A binder for this site on the Roadblock/LAMTOR2 domain-containing protein has to suit greasy and charged surfaces at once. An exposed phenylalanine and a leucine lie beside a helix whose face runs from acidic and small residues to lysines and arginine. Covering the nonpolar groups is generally favorable, but burying a charge without a partner is costly.

The target sequence is: MSEEITGILNSLKSIKGVHGAVLIEKFGLIKGSALPGWVDQEAVAAMVTLILKASQRASKELEQGQFFSAIIESEKGKILFSEIKGSILCIITTKETKLGIINLKLDAASSALEDVI

The starting binder is a nanobody: DVQLVESGGGLVQPGGSLRLSCAASGFTVPIESMGWFRQAPGKEREFIGGIDTDDDTPFYAVSEKGRFTISRDNSKNTLYLQMNSLRPEDTAVYYCAALVIYRFRNSHYWGQGTLVTVSS

All structures and binding outcomes here are computed predictions, and none has been measured. Residues are numbered sequentially along each chain, not by an antibody scheme, and CDR1, CDR2 and CDR3 are the nanobody's variable loops.

F104L, in CDR3, leaves the design about as likely to bind as the start, by the model. The binder's Phe104 rests against target Leu50, whereas the smaller leucine only grazes that residue, Ala43 and Ala46. The ring's contact appears to contribute little, and the start is retained.

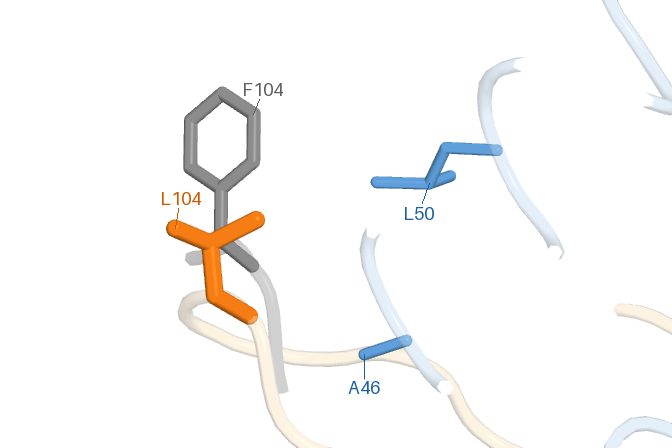
F104L is shown near target Ala46 and Leu50, with the old side chain gray, the new one orange and target residues blue. The close-ups each come from a single predicted structure, whose polar contacts are dashed; the text counts only contacts that most of the models share.

G35P/I101V/F104I makes predicted binding far less likely. In the start, Gly35 of CDR1 brushes target Phe27, while in CDR3 Ile101 lies against target Thr49 and Leu50, and Phe104 also meets Leu50. The variant cannot be placed reliably on the target. Proline may distort the backbone, or the CDR3 changes may spoil the fit, but these effects cannot be separated. None is kept.

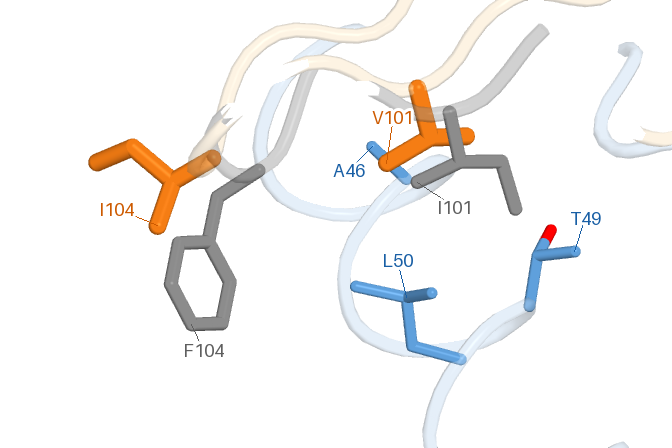
F104I and I101V are shown with target Ala46, Thr49 and Leu50.

With R105K in CDR3, the modelled chance of binding hardly moves. The binder's Arg105 forms a salt bridge with target Asp40, while lysine, despite its like charge, only skims target Ala46. The bridge seems dispensable here, but nothing is gained and arginine stays.

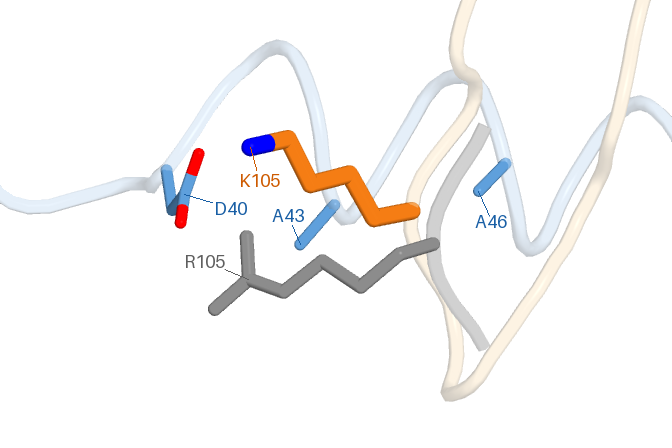
R105K is shown with target Asp40, Ala43 and Ala46.

S33M/D54N/F59L is more likely to bind, by the model, and becomes the best design so far. In CDR1, Met33 gives up serine's hydrogen bond to target Lys53 but offers target Phe27 a larger nonpolar partner. In CDR2, position 54 shifts its faint contact from target Arg57 to Lys53, and Leu59 meets target Lys26 as phenylalanine did.

Elsewhere, the binder's Asn106 gains contact with target Ala45, its Asp55 loses a salt bridge to target Lys60, and its Phe104 leaves target Leu50. Better nonpolar packing may outweigh these losses, though this variant cannot assign credit to any one mutation.

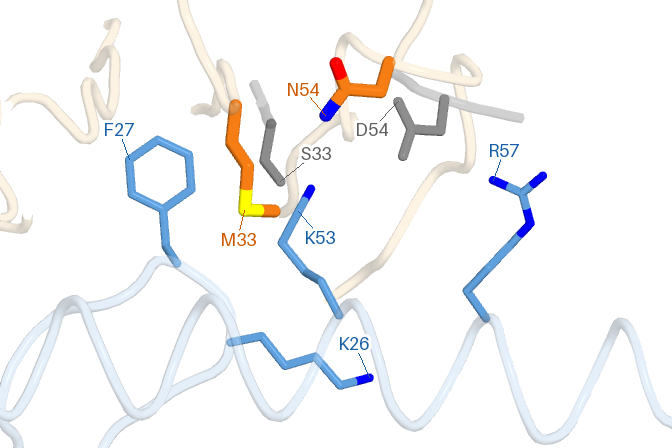
S33M and D54N are shown with target Lys26, Phe27, Lys53 and Arg57.

Adding N54D/L59G/N106P yields a variant that the model finds far less likely to bind. Beforehand, Asn54 and Leu59 sit by target Lys53 and Lys26, while Asn106 of CDR3 hydrogen-bonds to the target's Gly28 backbone and Thr49 and lies against Ala45 and Ala46. Afterwards, no dependable arrangement of the complex emerges. Glycine removes a side chain and proline constrains the loop, so either could be responsible. The set is dropped.

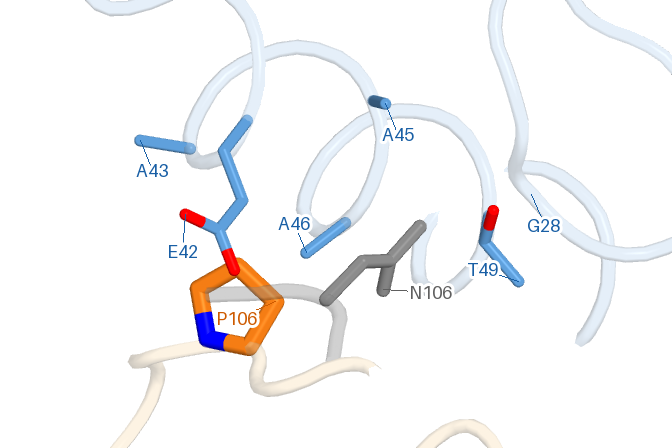
N106P is shown with target Gly28, Glu42, Ala43, Ala45, Ala46 and Thr49.

F104L, now made on the triple mutant, again leaves the predicted likelihood of binding about level. Phenylalanine has only glancing contact with target Ala43 and Ala46, and leucine adds similarly light touches on Glu42 and Met47. The binder's Arg105 gains contact with target Glu42 as its Asn106 loses target Ala45. These small exchanges may cancel, and Phe104 remains.

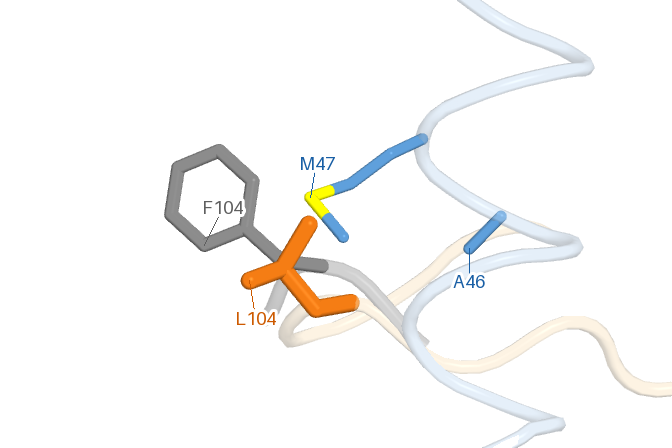
F104L is shown beside target Ala46 and Met47.

P58T, in CDR2, is neither more nor less likely to bind, by the model. Neither proline nor threonine makes lasting contact with the target, which probably explains the indifference. The mutation is not carried forward.

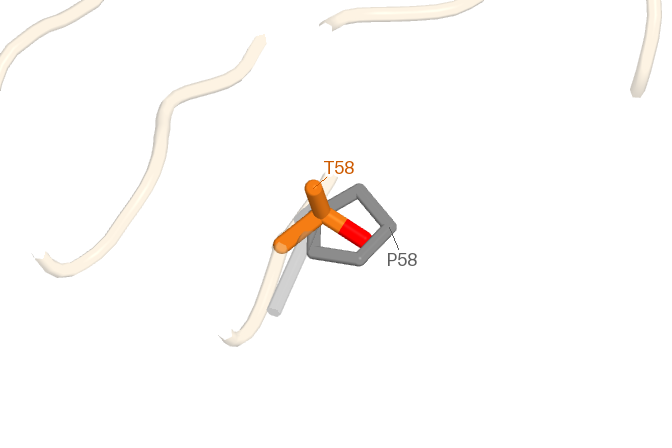
P58T is shown with no target residue close enough to be drawn.

Repeating R105K on the best design so far makes no appreciable difference to the prediction. This time lysine preserves the salt bridge with target Asp40 and also leans on target Ala43. Either basic residue seems acceptable by this acidic end of the site, and Arg105 is retained.

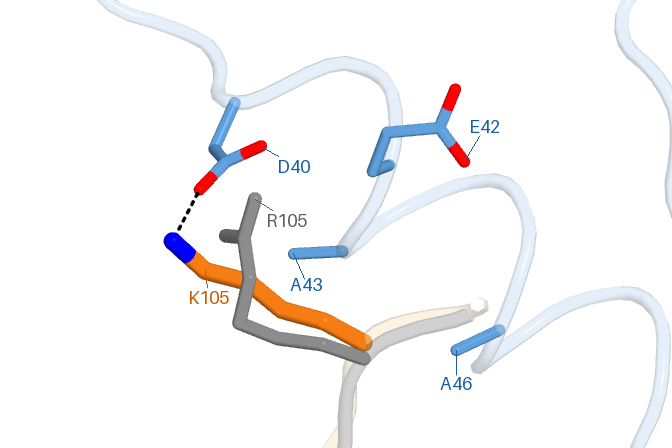
R105K is shown with target Asp40, Glu42, Ala43 and Ala46.

A97K makes binding far less likely in the model. Ala97, at the base of CDR3, sets its methyl group against target Phe27, and with lysine there the binder finds no reliable placement. A long, charged side chain probably cannot fit in this tight nonpolar space, so alanine stays.

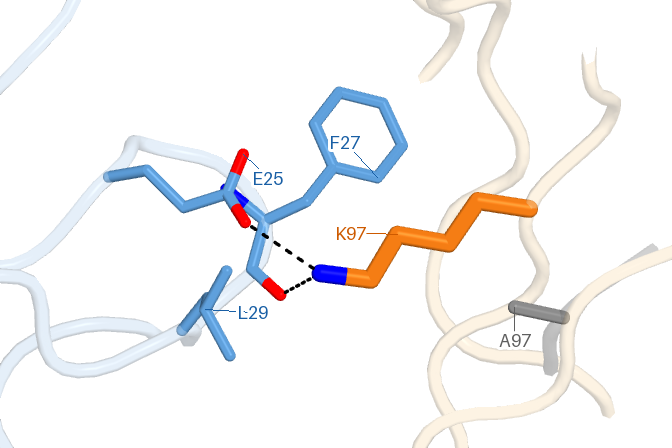
A97K is shown with target Glu25, Phe27 and Leu29.

N54D on its own raises the predicted likelihood of binding. Asn54 in CDR2 only brushes target Lys53, whereas the restored aspartate forms a salt bridge with it. The two side chains are nearly the same size, which points to charge as the cause. This variant, still carrying Met33 and Leu59, becomes the best design so far.

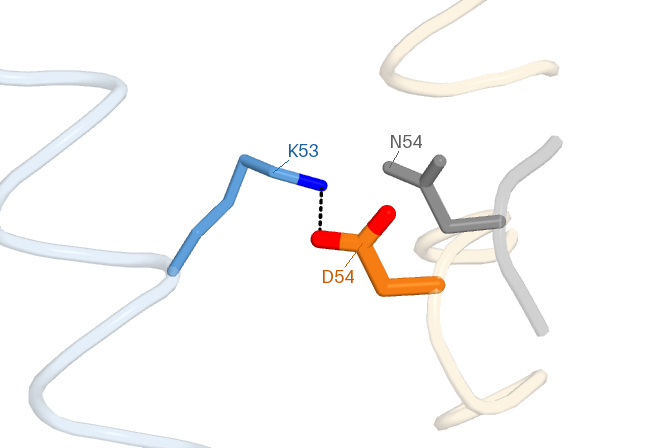
N54D is shown beside target Lys53.

With M33I, the design is more likely to bind, by the model. Both side chains contact target Phe27, and the visible changes lie outside CDR1. The binder's Leu59 now settles against Leu52, Lys53 and Gln56 on the target helix, while its Phe37, Val62 and His108 lose packing with target Leu29, Lys85 and Gly28, respectively. The shorter, branched isoleucine may let the nanobody seat differently around Phe27. Ile33 is carried forward.

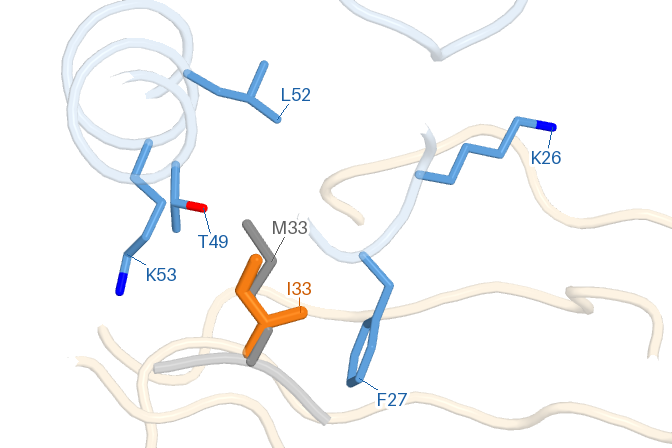
M33I is shown with target Lys26, Phe27, Thr49, Leu52 and Lys53.

L59F lowers the modelled chance of binding. Phenylalanine leaves leucine's place on target Leu52, Lys53 and Gln56 and meets Lys26 instead. In the binder's framework, Phe37 and Val62 regain their earlier contacts, but Phe47 and Tyr60 lose target Lys26, and Tyr60 loses its hydrogen bond to the target's Phe27 backbone. The ring appears to push the binder back toward its earlier seating, so Leu59 stays.

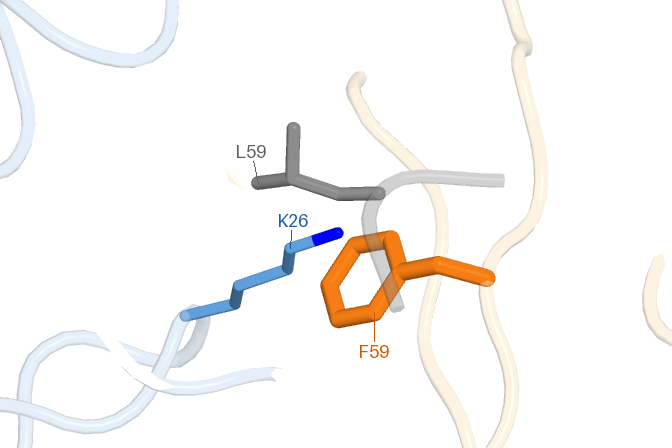
L59F is shown near target Lys26, with the old binder laid onto the new pose.

H108Y, in CDR3, is far less likely to bind, according to the model. His108 hydrogen-bonds to the backbone of target Phe27 and lies against Phe27 and Leu29. Tyrosine keeps these interactions and adds hydrogen bonds to the target backbone at Gly28 and Leu29. However, the binder's Leu59 loses target Leu52 and Lys53, and its Phe47 moves from target Lys26 to Glu25, even as Phe37 and Val62 recover contacts. The larger ring may gain locally by displacing the rest of the interface. Histidine is kept.

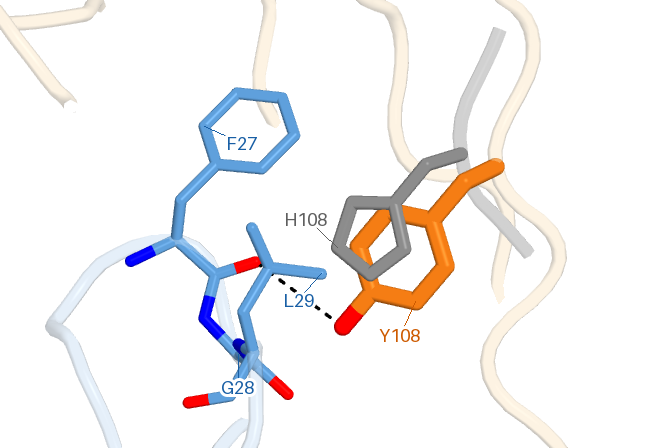
H108Y is shown with target Phe27, Gly28 and Leu29.

The predicted likelihood of binding falls sharply with F104I. Phenylalanine lightly touches target Glu42, Ala43 and Ala46, while isoleucine sits more firmly on Ala43, and the binder's Leu59 loses target Gln56. These contacts do not explain so large a drop. Since leucine is tolerated, branching next to the backbone may disturb CDR3. The mutation is discarded.

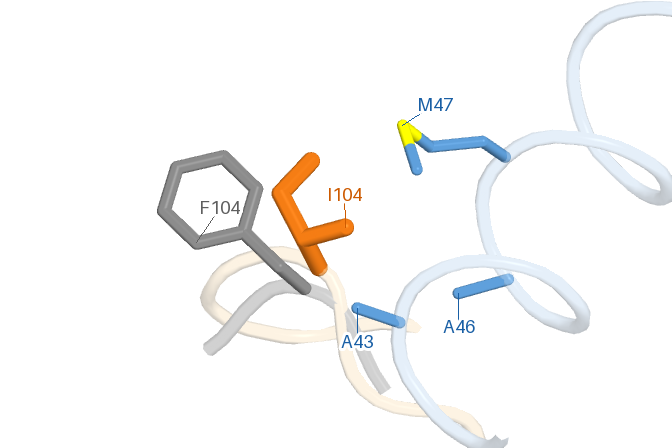
F104I is shown with target Ala43, Ala46 and Met47.

N106R leaves the design far less likely to bind, by the model. Asn106 hydrogen-bonds to target Thr49 and to the backbone of Gly28 and Ala45. Arginine keeps only the Gly28 bond among these, lies against target Ala45 and Ala46, and forms a salt bridge with Glu42, while the binder's Ile101 gains target Ala46. Its bulk may be hard to accommodate between the target's strand and helix, despite the new charge pair. Asparagine remains.

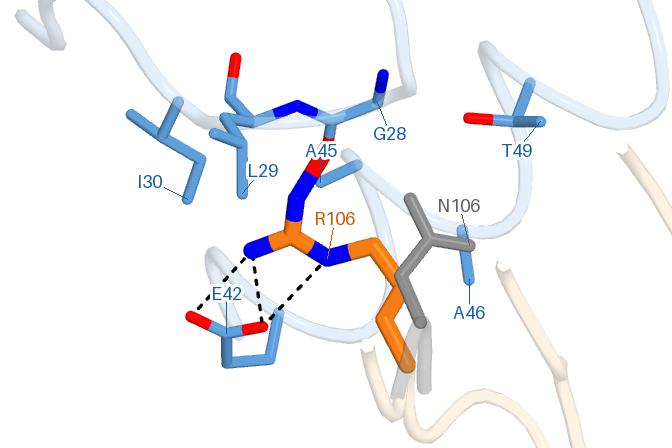
N106R is shown with target Gly28, Leu29, Ile30, Glu42, Ala45, Ala46 and Thr49.

N106A leaves the computed chance of binding essentially unchanged. Alanine gives up asparagine's side-chain hydrogen bonds but nestles against target Ala45 and Ala46, and its backbone bonds to that of Glu42. The binder's Ile101 shifts from target Thr49 to Ala46, while its Ile33 and Phe37 pick up target Thr49 and Leu29. Compactness may thus matter more here than particular hydrogen bonds. Without a gain, Asn106 stays.

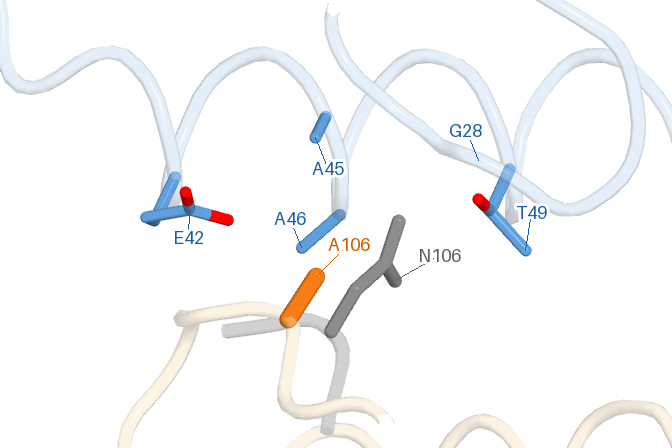
N106A is shown with target Gly28, Glu42, Ala45, Ala46 and Thr49.

With D55G in CDR2, the model finds binding far less likely. Asp55 only grazes target Arg57 and Lys60, and glycine makes no persistent contact. Over in CDR3, Asn106 loses its hydrogen bonds to target Ala45 and Thr49. The local contacts alone do not account for the result, but aspartate may supply longer-range attraction to the basic patch, or glycine may loosen the loop. Asp55 is kept.

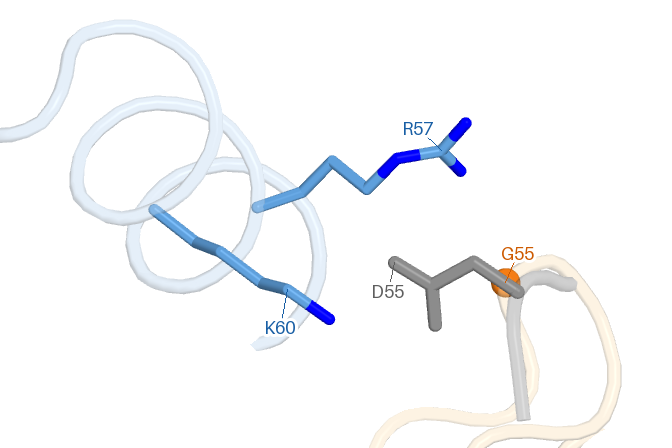
D55G is shown with target Arg57 and Lys60.

L99Y, in CDR3, greatly reduces the predicted likelihood of binding. Leu99 spans target Phe27 and Thr49, and tyrosine also reaches Gly28. The binder's Phe37, Ile101 and Asn106 gain contacts, but its Phe47 loses target Lys26 and its Leu59 loses target Leu52 and Lys53. As with H108Y, extra bulk near Phe27 seems to unseat CDR2. Leucine stays.

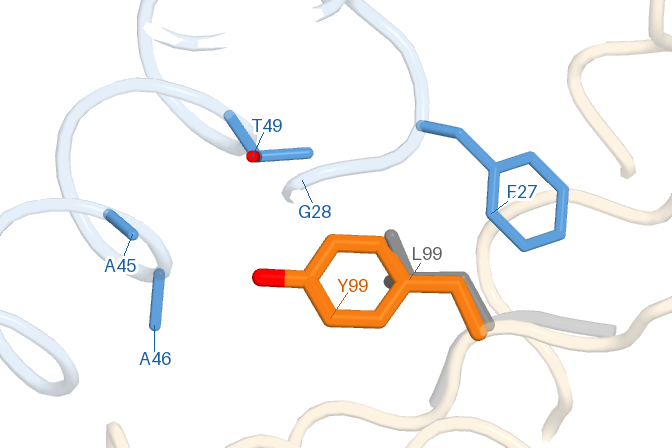
L99Y is shown with target Phe27, Gly28, Ala45, Ala46 and Thr49.

L59Y is far less likely to bind, by the model, and is not kept. Like phenylalanine, tyrosine trades target Leu52, Lys53 and Gln56 for Lys26, with the same framework gains and losses, and here the binder's Phe104 also regains target Leu50. Both rings appear to suit this seating poorly, though the contacts do not show why tyrosine costs more.

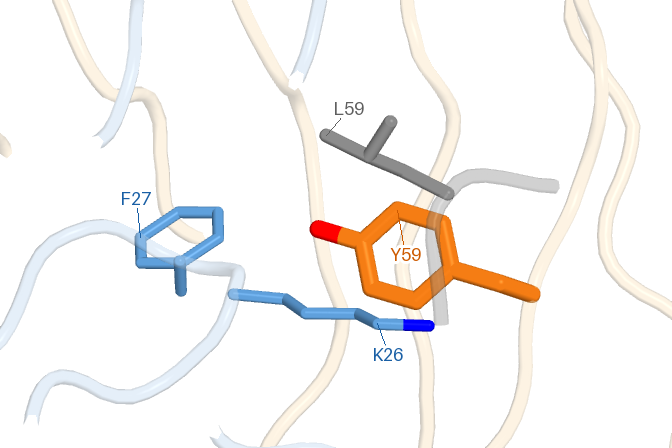
L59Y is shown near target Lys26 and Phe27, with the old binder laid onto the new pose.

The best design overall is the one obtained with M33I, which differs from the start by S33I/F59L. It is predicted to be far more likely to bind than the start, with moderate confidence in the modelled interface.

Its sequence is: DVQLVESGGGLVQPGGSLRLSCAASGFTVPIEIMGWFRQAPGKEREFIGGIDTDDDTPLYAVSEKGRFTISRDNSKNTLYLQMNSLRPEDTAVYYCAALVIYRFRNSHYWGQGTLVTVSS

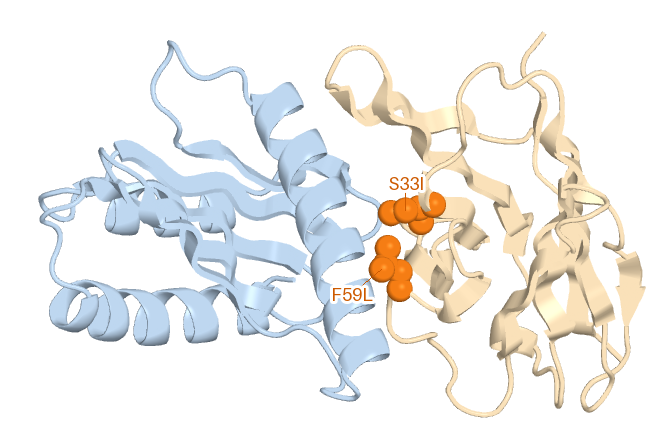
The whole final complex is shown with the target pale blue, the binder pale orange and the side chains that differ from the start as orange spheres.

For this target, the predictions favor a close-fitting, largely nonpolar surround for Phe27. The binder supplies it with Ile33, a small Ala97, Leu99 and His108, supported by framework Phe37, Phe47 and Tyr60, with His108 and Tyr60 also bonding to the Phe27 backbone. Along the target helix, they favor aliphatic side chains, with binder Leu59 against Leu52, Lys53 and Gln56, and binder Ile101 against Thr49 and Leu50. The helix's basic end calls for acids: the binder's Glu32, Asp52 and Asp54 pair with target Lys53, and its Asp55 is worth keeping near Arg57 and Lys60.

There is some latitude in CDR3, where the model accepts phenylalanine or leucine at 104, arginine or lysine at 105, and asparagine or alanine at 106. It disfavors aromatic rings at 59, tyrosine at 99 or 108, lysine at 97, isoleucine at 104, arginine at 106 and glycine at 55. Above all, the predictions favor side chains that let the binder engage Phe27 and the helix together over larger ones that add contacts in one place and lose them in another.